Engineer: The target is a glutaredoxin domain-containing protein: MAAKYQTQVKELVSANPVMVFSKSWCPYCRQAKQTLDNENVEHTDLELDQIDVGDAIQSAIYELTSQRTVPAIFIGGNFVGGNSDLQALKRNGQLKALLQQAFP

The starting binder is a nanobody, numbered sequentially along its chain: QLQLVESGGGLVQAGGSMRLSCAASGSSDFYRSGWHRQAPGKQRELVAAIGKYRIVYDDSVKGRFTISRDNTKNTVYLQMNSLKVEDTAVYYCARQENFFDGETYWGQGTQVTVSS

Co-folded model of the target and the binder:
């Protein structure tokens, strides 16, 4: 696996307080984006199905996170996981604090 | 320097259970820790990983293996139930302290052998 795609993932994560690696047709991705919208925060979405290197970026995400699926969500440089992990953070009250740390 | 020591491997009959331990020197804070395994003639593969917010399992072990952590002992565990002959491998624990400064530390490995 080419190291340049891991570097691209890290650069996107570093540059964007809320970074969502997504596919445009994915209902879990839509649910995650809606949850973030309801928190009134900006989020950056990369639609892997709409770019030529999308599969390579998804493979790099797997190598960096151990997660094979979308959405893959980073908040403030922290790997949160997928949609179910995001919803768990909302339910246990941790999501707002994590988002606040990402937007100092 | 972070050092990882695996323990708990050995011989077990199919259907049995075994618990692996990975004790770490240094800080108990980490980005990702977990277990990989390598069977003879095969590539090392992820078994399970635990991070701050997420636990991941390879599909071949879901429902049978459980990863957990005890920060007071700076130790990560792999509970392996319903063991199969195909689980036979050297199991390596791994830890990455920081997502961006991506060095992965590896233990020496512990043999797990599942007999029929």
């Amino acid at each position: 696996m080419a190291a340049k795609y891991q570097t691209q993932v890290k650069e996107l994560v570093s540059a964007n307080p809320v970074m969502v690696f997504s596919k445009s047709w994915c209902p879990y991705c839509r649910q995650a984006k809606q949850t973030l919208d309801n928190e009134n925060v900006e989020h950056t979405d990369l639609e892997l199905d709409q770019i030529d290197v999308g599969d390579a970026i998804q493979s790099a995400i797997y190598e960096l996170t151990s997660q094979r699926t979308v959405p893959a969500i980073f908040i403030g440089g922290n790997f949160v996981g997928g949609n179910s992990d995001l919803q768990a953070l909302k339910r246990n009250g941790q999501l707002k604090a994590l988002l606040q740390q990402a937007f100092p | 320097q972070l050092q990882l020591v695996e323990s708990g491997g050995g011989l077990v009959q199919a259907g049995g259970s075994m618990r692996l331990s990975c004790a770490a020197s240094g800080s108990s804070d980490f980005y990702r820790s977990g277990w990989h395994r390598q069977a003879p003639g095969k590539q090392r593969e992820l078994v399970a990983a635990i991070g701050k917010y997420r636990i991941v399992y390879d599909d071949s072990v879901k429902g049978r293996f459980t990863i957990s952590r005890d920060n007071t002992k700076n130790t990560v565990y792999l509970q392996m139930n319903s063991l199969k002959v195909e689980d036979t491998a050297v199991y390596y624990c791994a830890r990455q302290e920081n997502f961006f400064d991506g060095e992965t530390y590896w233990g020496q490995g512990t043999q797990v052998t599942v007999s029929s």

Analyst: All the structures and binding effects here are computed predictions, not measurements.

Engineer: The first candidate is R32K/F100N. The binder's R32, in CDR1, hydrogen-bonds to target S66 and the backbone of E63 and L64, and rests against L64 and T65. Its F100, in CDR3, touches target K10, V13, S14 and G77. Is the target held more firmly than by the starting design?

Analyst: No, far less firmly, by prediction. No reliable bound arrangement emerges, and with both residues changed, neither can be blamed alone.

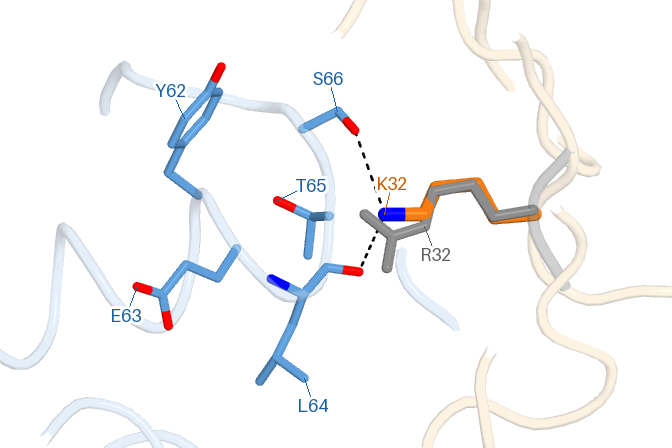
R32K beside target residues Y62 to S66, with the old side chain gray, the new one orange and the target's residues blue. The close-ups each come from a single predicted structure, whose polar contacts are dashed; the text counts only contacts that most of the models share.

Engineer: What is the effect of R32H alone, replacing that same hydrogen-bonding arginine?

Analyst: Strongly negative in the prediction, with no dependable pose. Histidine is shorter and mostly uncharged, so it probably cannot reproduce arginine's bonds to the backbone at the end of the target's helix.

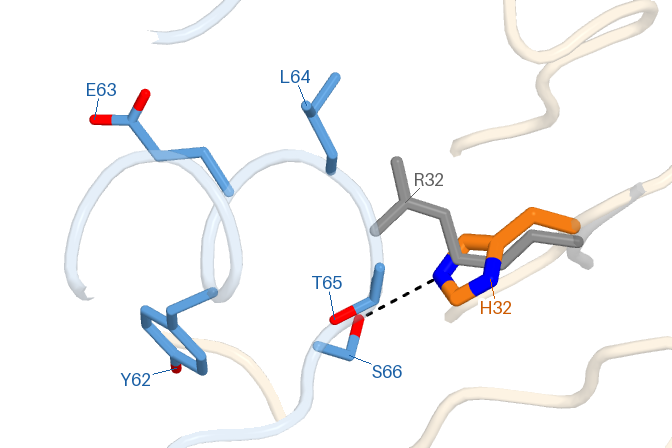
R32H with target residues Y62 to S66.

Engineer: Tell me whether F100V, removing the ring beside target K10, V13, S14 and G77, binds better or worse.

Analyst: Far worse, as modelled, and the binder's placement becomes uncertain. Valine is still hydrophobic, but likely too short to cover this helix surface as a ring does.

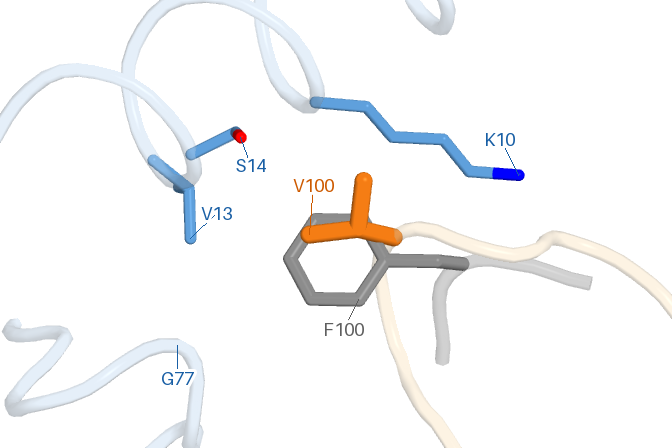
F100V with target K10, V13, S14 and G77.

Engineer: S28I changes a CDR1 serine that has no steady contact with the target. I'm curious whether it gives a firmer hold.

Analyst: No, the predicted hold is far weaker, with no trustworthy pose. The contacts don't explain this, though a bulky, branched residue might disturb the loop carrying the binder's Y31 and R32.

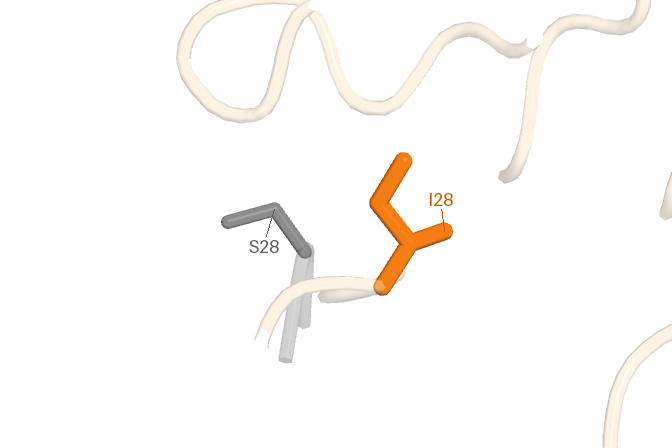
S28I laid onto the starting pose, with no target residue near enough to draw.

Engineer: What does R32M do to binding, at the arginine that meets target E63 to S66?

Analyst: The computed effect is strongly negative, with no clear pose, so the starting design remains the current lead. Methionine is long and flexible, but its side chain donates no hydrogen bonds, which suggests that length alone is insufficient here.

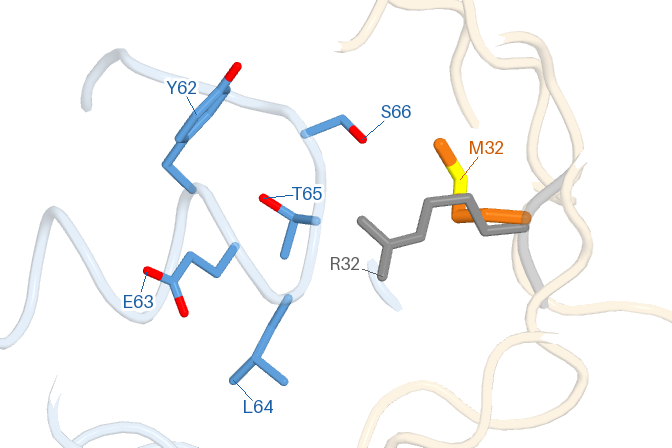
R32M laid onto the starting pose, beside target Y62 to S66.

Engineer: Next is Y53L/R54F/F100Y. In CDR2, Y53 lies against target N78, V80, L89 and L98, while R54 hydrogen-bonds to target Q67, touches F79 and forms a salt bridge with D85. F100 covers the target patch around K10. Better or worse?

Analyst: Better, by prediction, and this becomes the current lead. L53 keeps target V80 and L98, and F54 keeps only F79. Y100 touches target K10 and S14, with a backbone hydrogen bond to K10, and the binder's V56 gains contact with target Q67. The new bond may help, but no substitution can be credited separately.

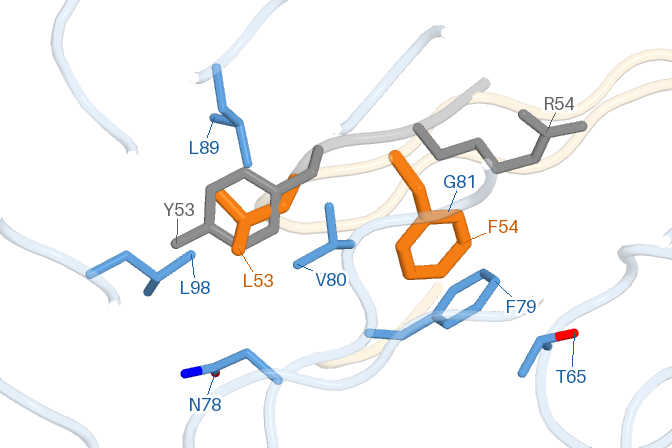
Y53L and R54F with target residues including N78, F79, V80, L89 and L98.

Engineer: R32H/F54W/Y100W changes the arginine bonded to target E63 and S66, the ring on F79 and the tyrosine against K10 and S14. Does it bind more firmly than the current lead?

Analyst: No, it is expected to bind far less firmly, and it has no convincing pose. R32H was already damaging alone and could account for this, so we learn little about either tryptophan.

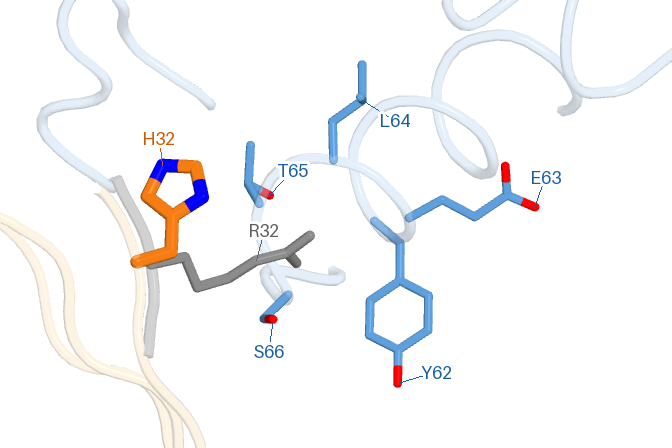
R32H laid onto the earlier pose, beside target Y62 to S66.

Engineer: L53Y/V56N replaces the leucine on target V80 and L98, and the CDR2 valine on target S66 and Q67. What is the effect?

Analyst: Positive, as computed, and both substitutions carry forward. Y53 again reaches target N78 and L89 as well as V80 and L98. N56 stays against S66 and Q67, and the binder's Y31 regains contact with target F79. Tyrosine plausibly fills its largely hydrophobic patch better, and asparagine may suit its polar neighbors, but their shares cannot be separated.

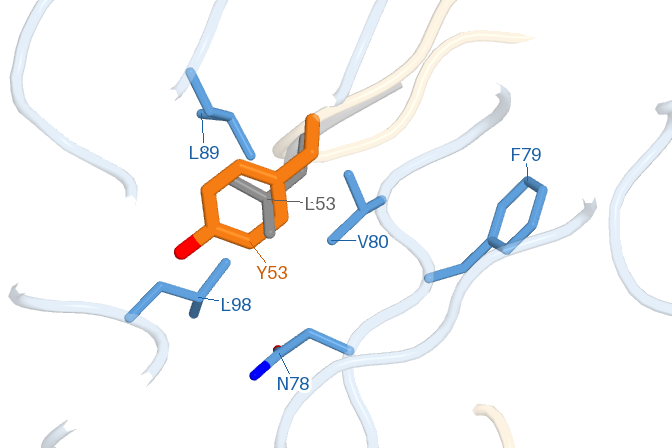
L53Y with target N78, F79, V80, L89 and L98.

Engineer: In N56Y/F99D, the asparagine beside target S66 and Q67 changes along with the CDR3 phenylalanine nestled against target K10, V13, L64 and F74. Is binding better or worse?

Analyst: Far worse in the prediction, with no reliable placement. Putting a charged aspartate among mostly hydrophobic residues probably costs a great deal, even with a lysine nearby. Crowding by Y56 could also contribute.

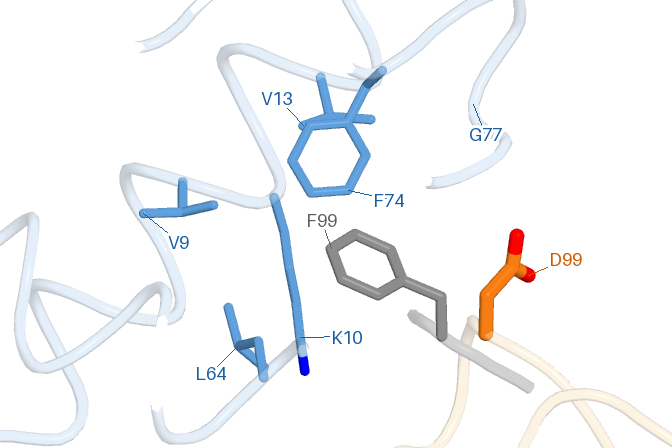
F99D laid onto the earlier pose, with target residues including K10, V13, L64 and F74.

Engineer: F54S removes the ring resting on target F79. Does that leave the target more firmly bound?

Analyst: Yes, more firmly, as modelled, making this the current lead. S54 touches target D85 instead of F79. A small polar side chain may sit more comfortably beside that aspartate than a bulky hydrophobic one does.

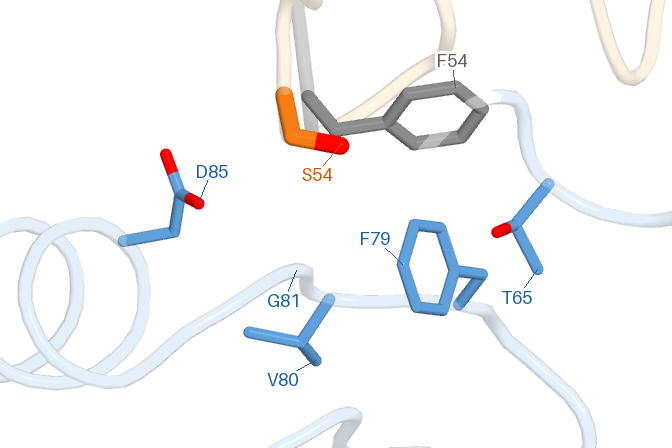
F54S with target T65, F79, V80, G81 and D85.

Engineer: Consider Y31W/S54E/F99Q. Y31, in CDR1, hydrogen-bonds to the backbone of target L64 and leans on F79. S54 meets target D85, and F99 sits among target K10, V13, L64 and F74. What is the effect?

Analyst: Strongly negative, by prediction, and the pose is unresolved. Each substitution has a possible cost: tryptophan lacks tyrosine's hydroxyl, glutamate brings a negative charge toward target D85, and glutamine puts a polar group on a hydrophobic patch.

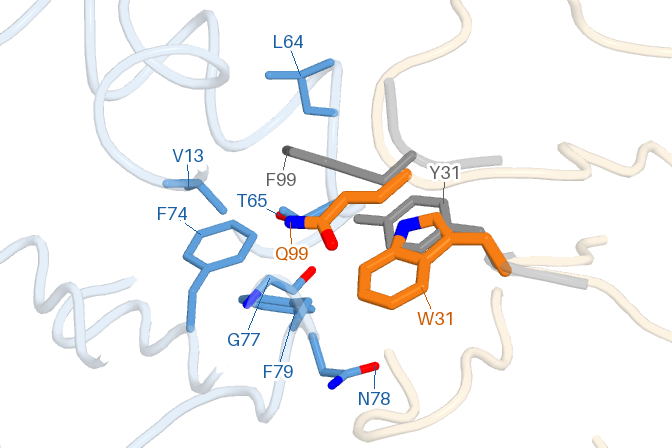
F99Q and Y31W laid onto the earlier pose, with target residues including V13, L64, F74 and F79.

Engineer: Y31F/R32W/S54T alters the CDR1 residues that bond to the target backbone at E63 and L64, plus the serine by target D85. Tell me whether it binds better or worse.

Analyst: Predicted binding is far worse, without a credible pose. Losing the tyrosine hydroxyl and arginine's guanidinium group likely dismantles those backbone bonds. Threonine's own effect is unknown.

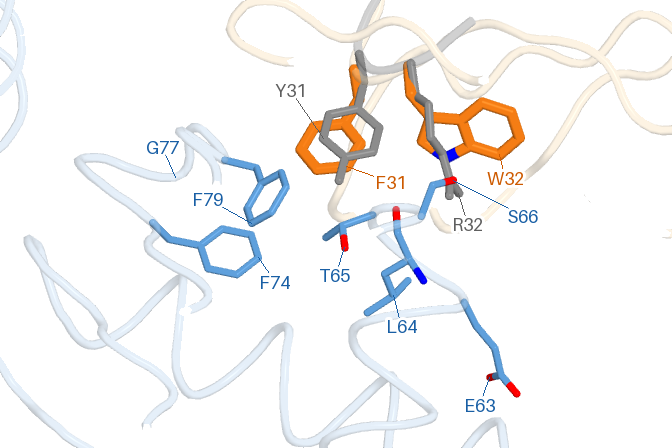
R32W and Y31F with target residues including E63, L64, T65, S66 and F79.

Engineer: Y53V shrinks the residue spanning target N78, V80, L89 and L98. I'm curious whether the hold is firmer than the current lead's.

Analyst: No, the computed hold is far weaker, and the binder cannot be placed with confidence. Leucine was tolerated here in an earlier combination, so a ring may not be essential, but valine is probably too short to reach across the patch.

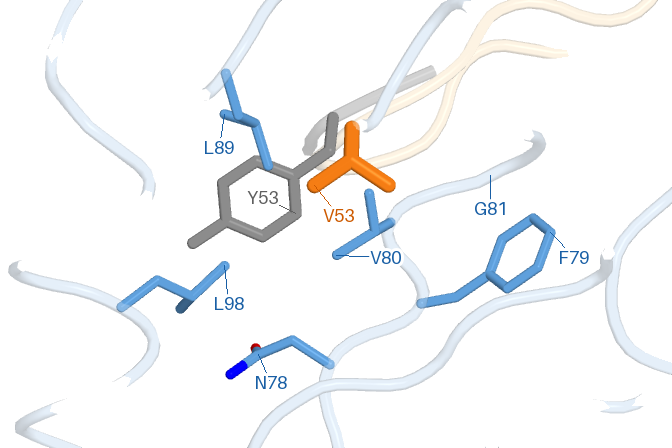
Y53V laid onto the earlier pose, with target residues including N78, V80, L89 and L98.

Engineer: Y53R/G102P replaces that same tyrosine and a CDR3 glycine with no lasting target contact. How does it affect binding?

Analyst: Very negatively, as predicted, with no settled pose. Arginine would bring a charge to target V80, L89 and L98, while proline could distort the loop presenting the binder's F99 and Y100. Either or both may be responsible.

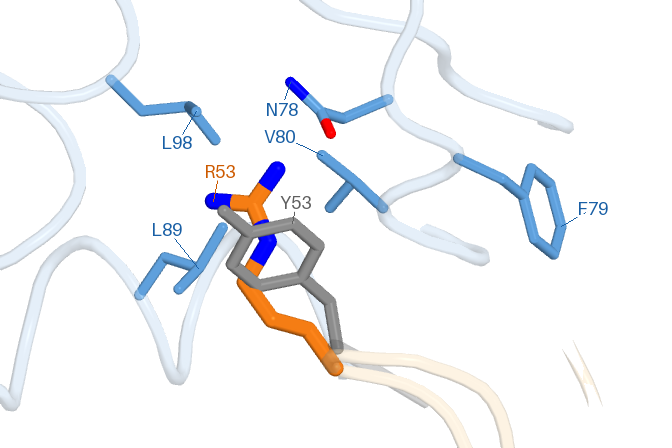
Y53R laid onto the earlier pose, with target N78, F79, V80, L89 and L98.

Engineer: R32F/Y100G changes the arginine lying along target E63 to S66 and the tyrosine on target K10 and S14. Better or worse?

Analyst: Far worse, as computed, and no dependable complex emerges. Phenylalanine cannot supply arginine's side-chain hydrogen bonds, and glycine leaves no side chain to cover the helix. Both losses plausibly matter, given the earlier single substitutions at these positions.

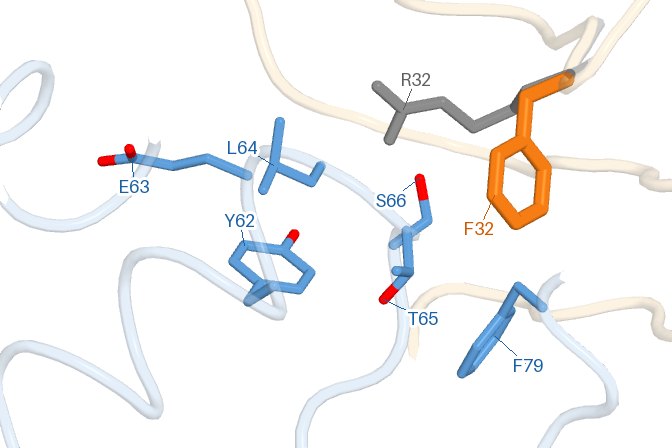
R32F with target Y62 to S66 and F79.

Engineer: N56Q lengthens the amide side chain next to target S66 and Q67. Is the target bound more firmly?

Analyst: No, about as firmly, by prediction, so the current lead keeps N56. Q56 touches the same target residues, and the binder's S54 gains a hydrogen bond to the backbone of target V80 without a clear benefit. The site seems to accept either amide.

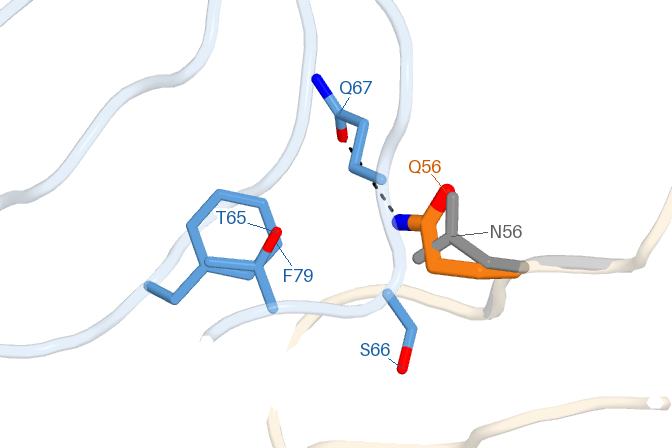
N56Q with target T65, S66, Q67 and F79.

Engineer: Y53N/S54L/Y100E changes the residues facing the target's V80 patch, its D85, and its K10 and S14, respectively. What is the effect?

Analyst: Strongly negative in the prediction, leaving no reliable pose to inspect. Trading both rings for smaller polar groups probably sacrifices packing, and leucine returns hydrophobic bulk to the space beside target D85. Any attraction between E100 and target K10 appears insufficient to compensate.

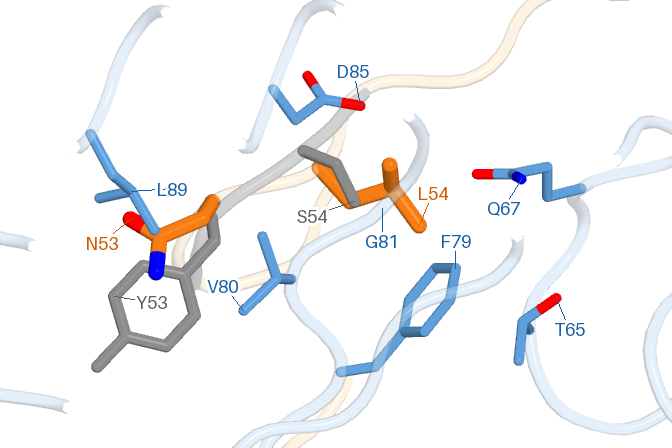
Y53N and S54L laid onto the earlier pose, with target residues including F79, V80, D85 and L89.

Engineer: Which design ranks best overall?

Analyst: The one carrying R54S/V56N/F100Y relative to the start. It has a confidently modelled interface and is predicted to bind far better than the starting design.

Its sequence is: QLQLVESGGGLVQAGGSMRLSCAASGSSDFYRSGWHRQAPGKQRELVAAIGKYSINYDDSVKGRFTISRDNTKNTVYLQMNSLKVEDTAVYYCARQENFYDGETYWGQGTQVTVSS

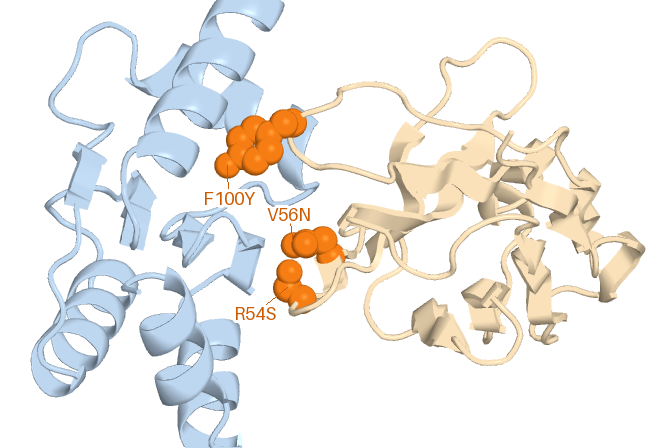
The whole final complex, with the target pale blue, the binder pale orange and the side chains of R54S/V56N/F100Y as orange spheres.

Engineer: What does this target want from a binder?

Analyst: The predictions favor hydrogen bonds to the end of a target helix, flanked by aromatic packing. Binder R32 bonds to target S66 and the backbone of E63 and L64, and neither histidine nor methionine can stand in for it. Binder Y31 also bonds to that backbone, while F99 covers target V13, L64 and F74, although Y31 and F99 were only changed alongside other residues.

They also favor tyrosine at binder position 53, across target N78, V80, L89 and L98, and tyrosine or phenylalanine at 100, against target K10 and S14. A small polar serine suits position 54, beside target D85, and either asparagine or glutamine suits 56, beside target S66 and Q67. The binder's framework L46 touches target Y62 and S66 but was never varied.

The clearest things to avoid are replacing R32, shrinking 53 or 100 to valine, and putting isoleucine at 28, even though the serine there makes no steady contact. Charges facing the hydrophobic patches and proline at 102 also look unfavorable, though that evidence comes only from combined substitutions.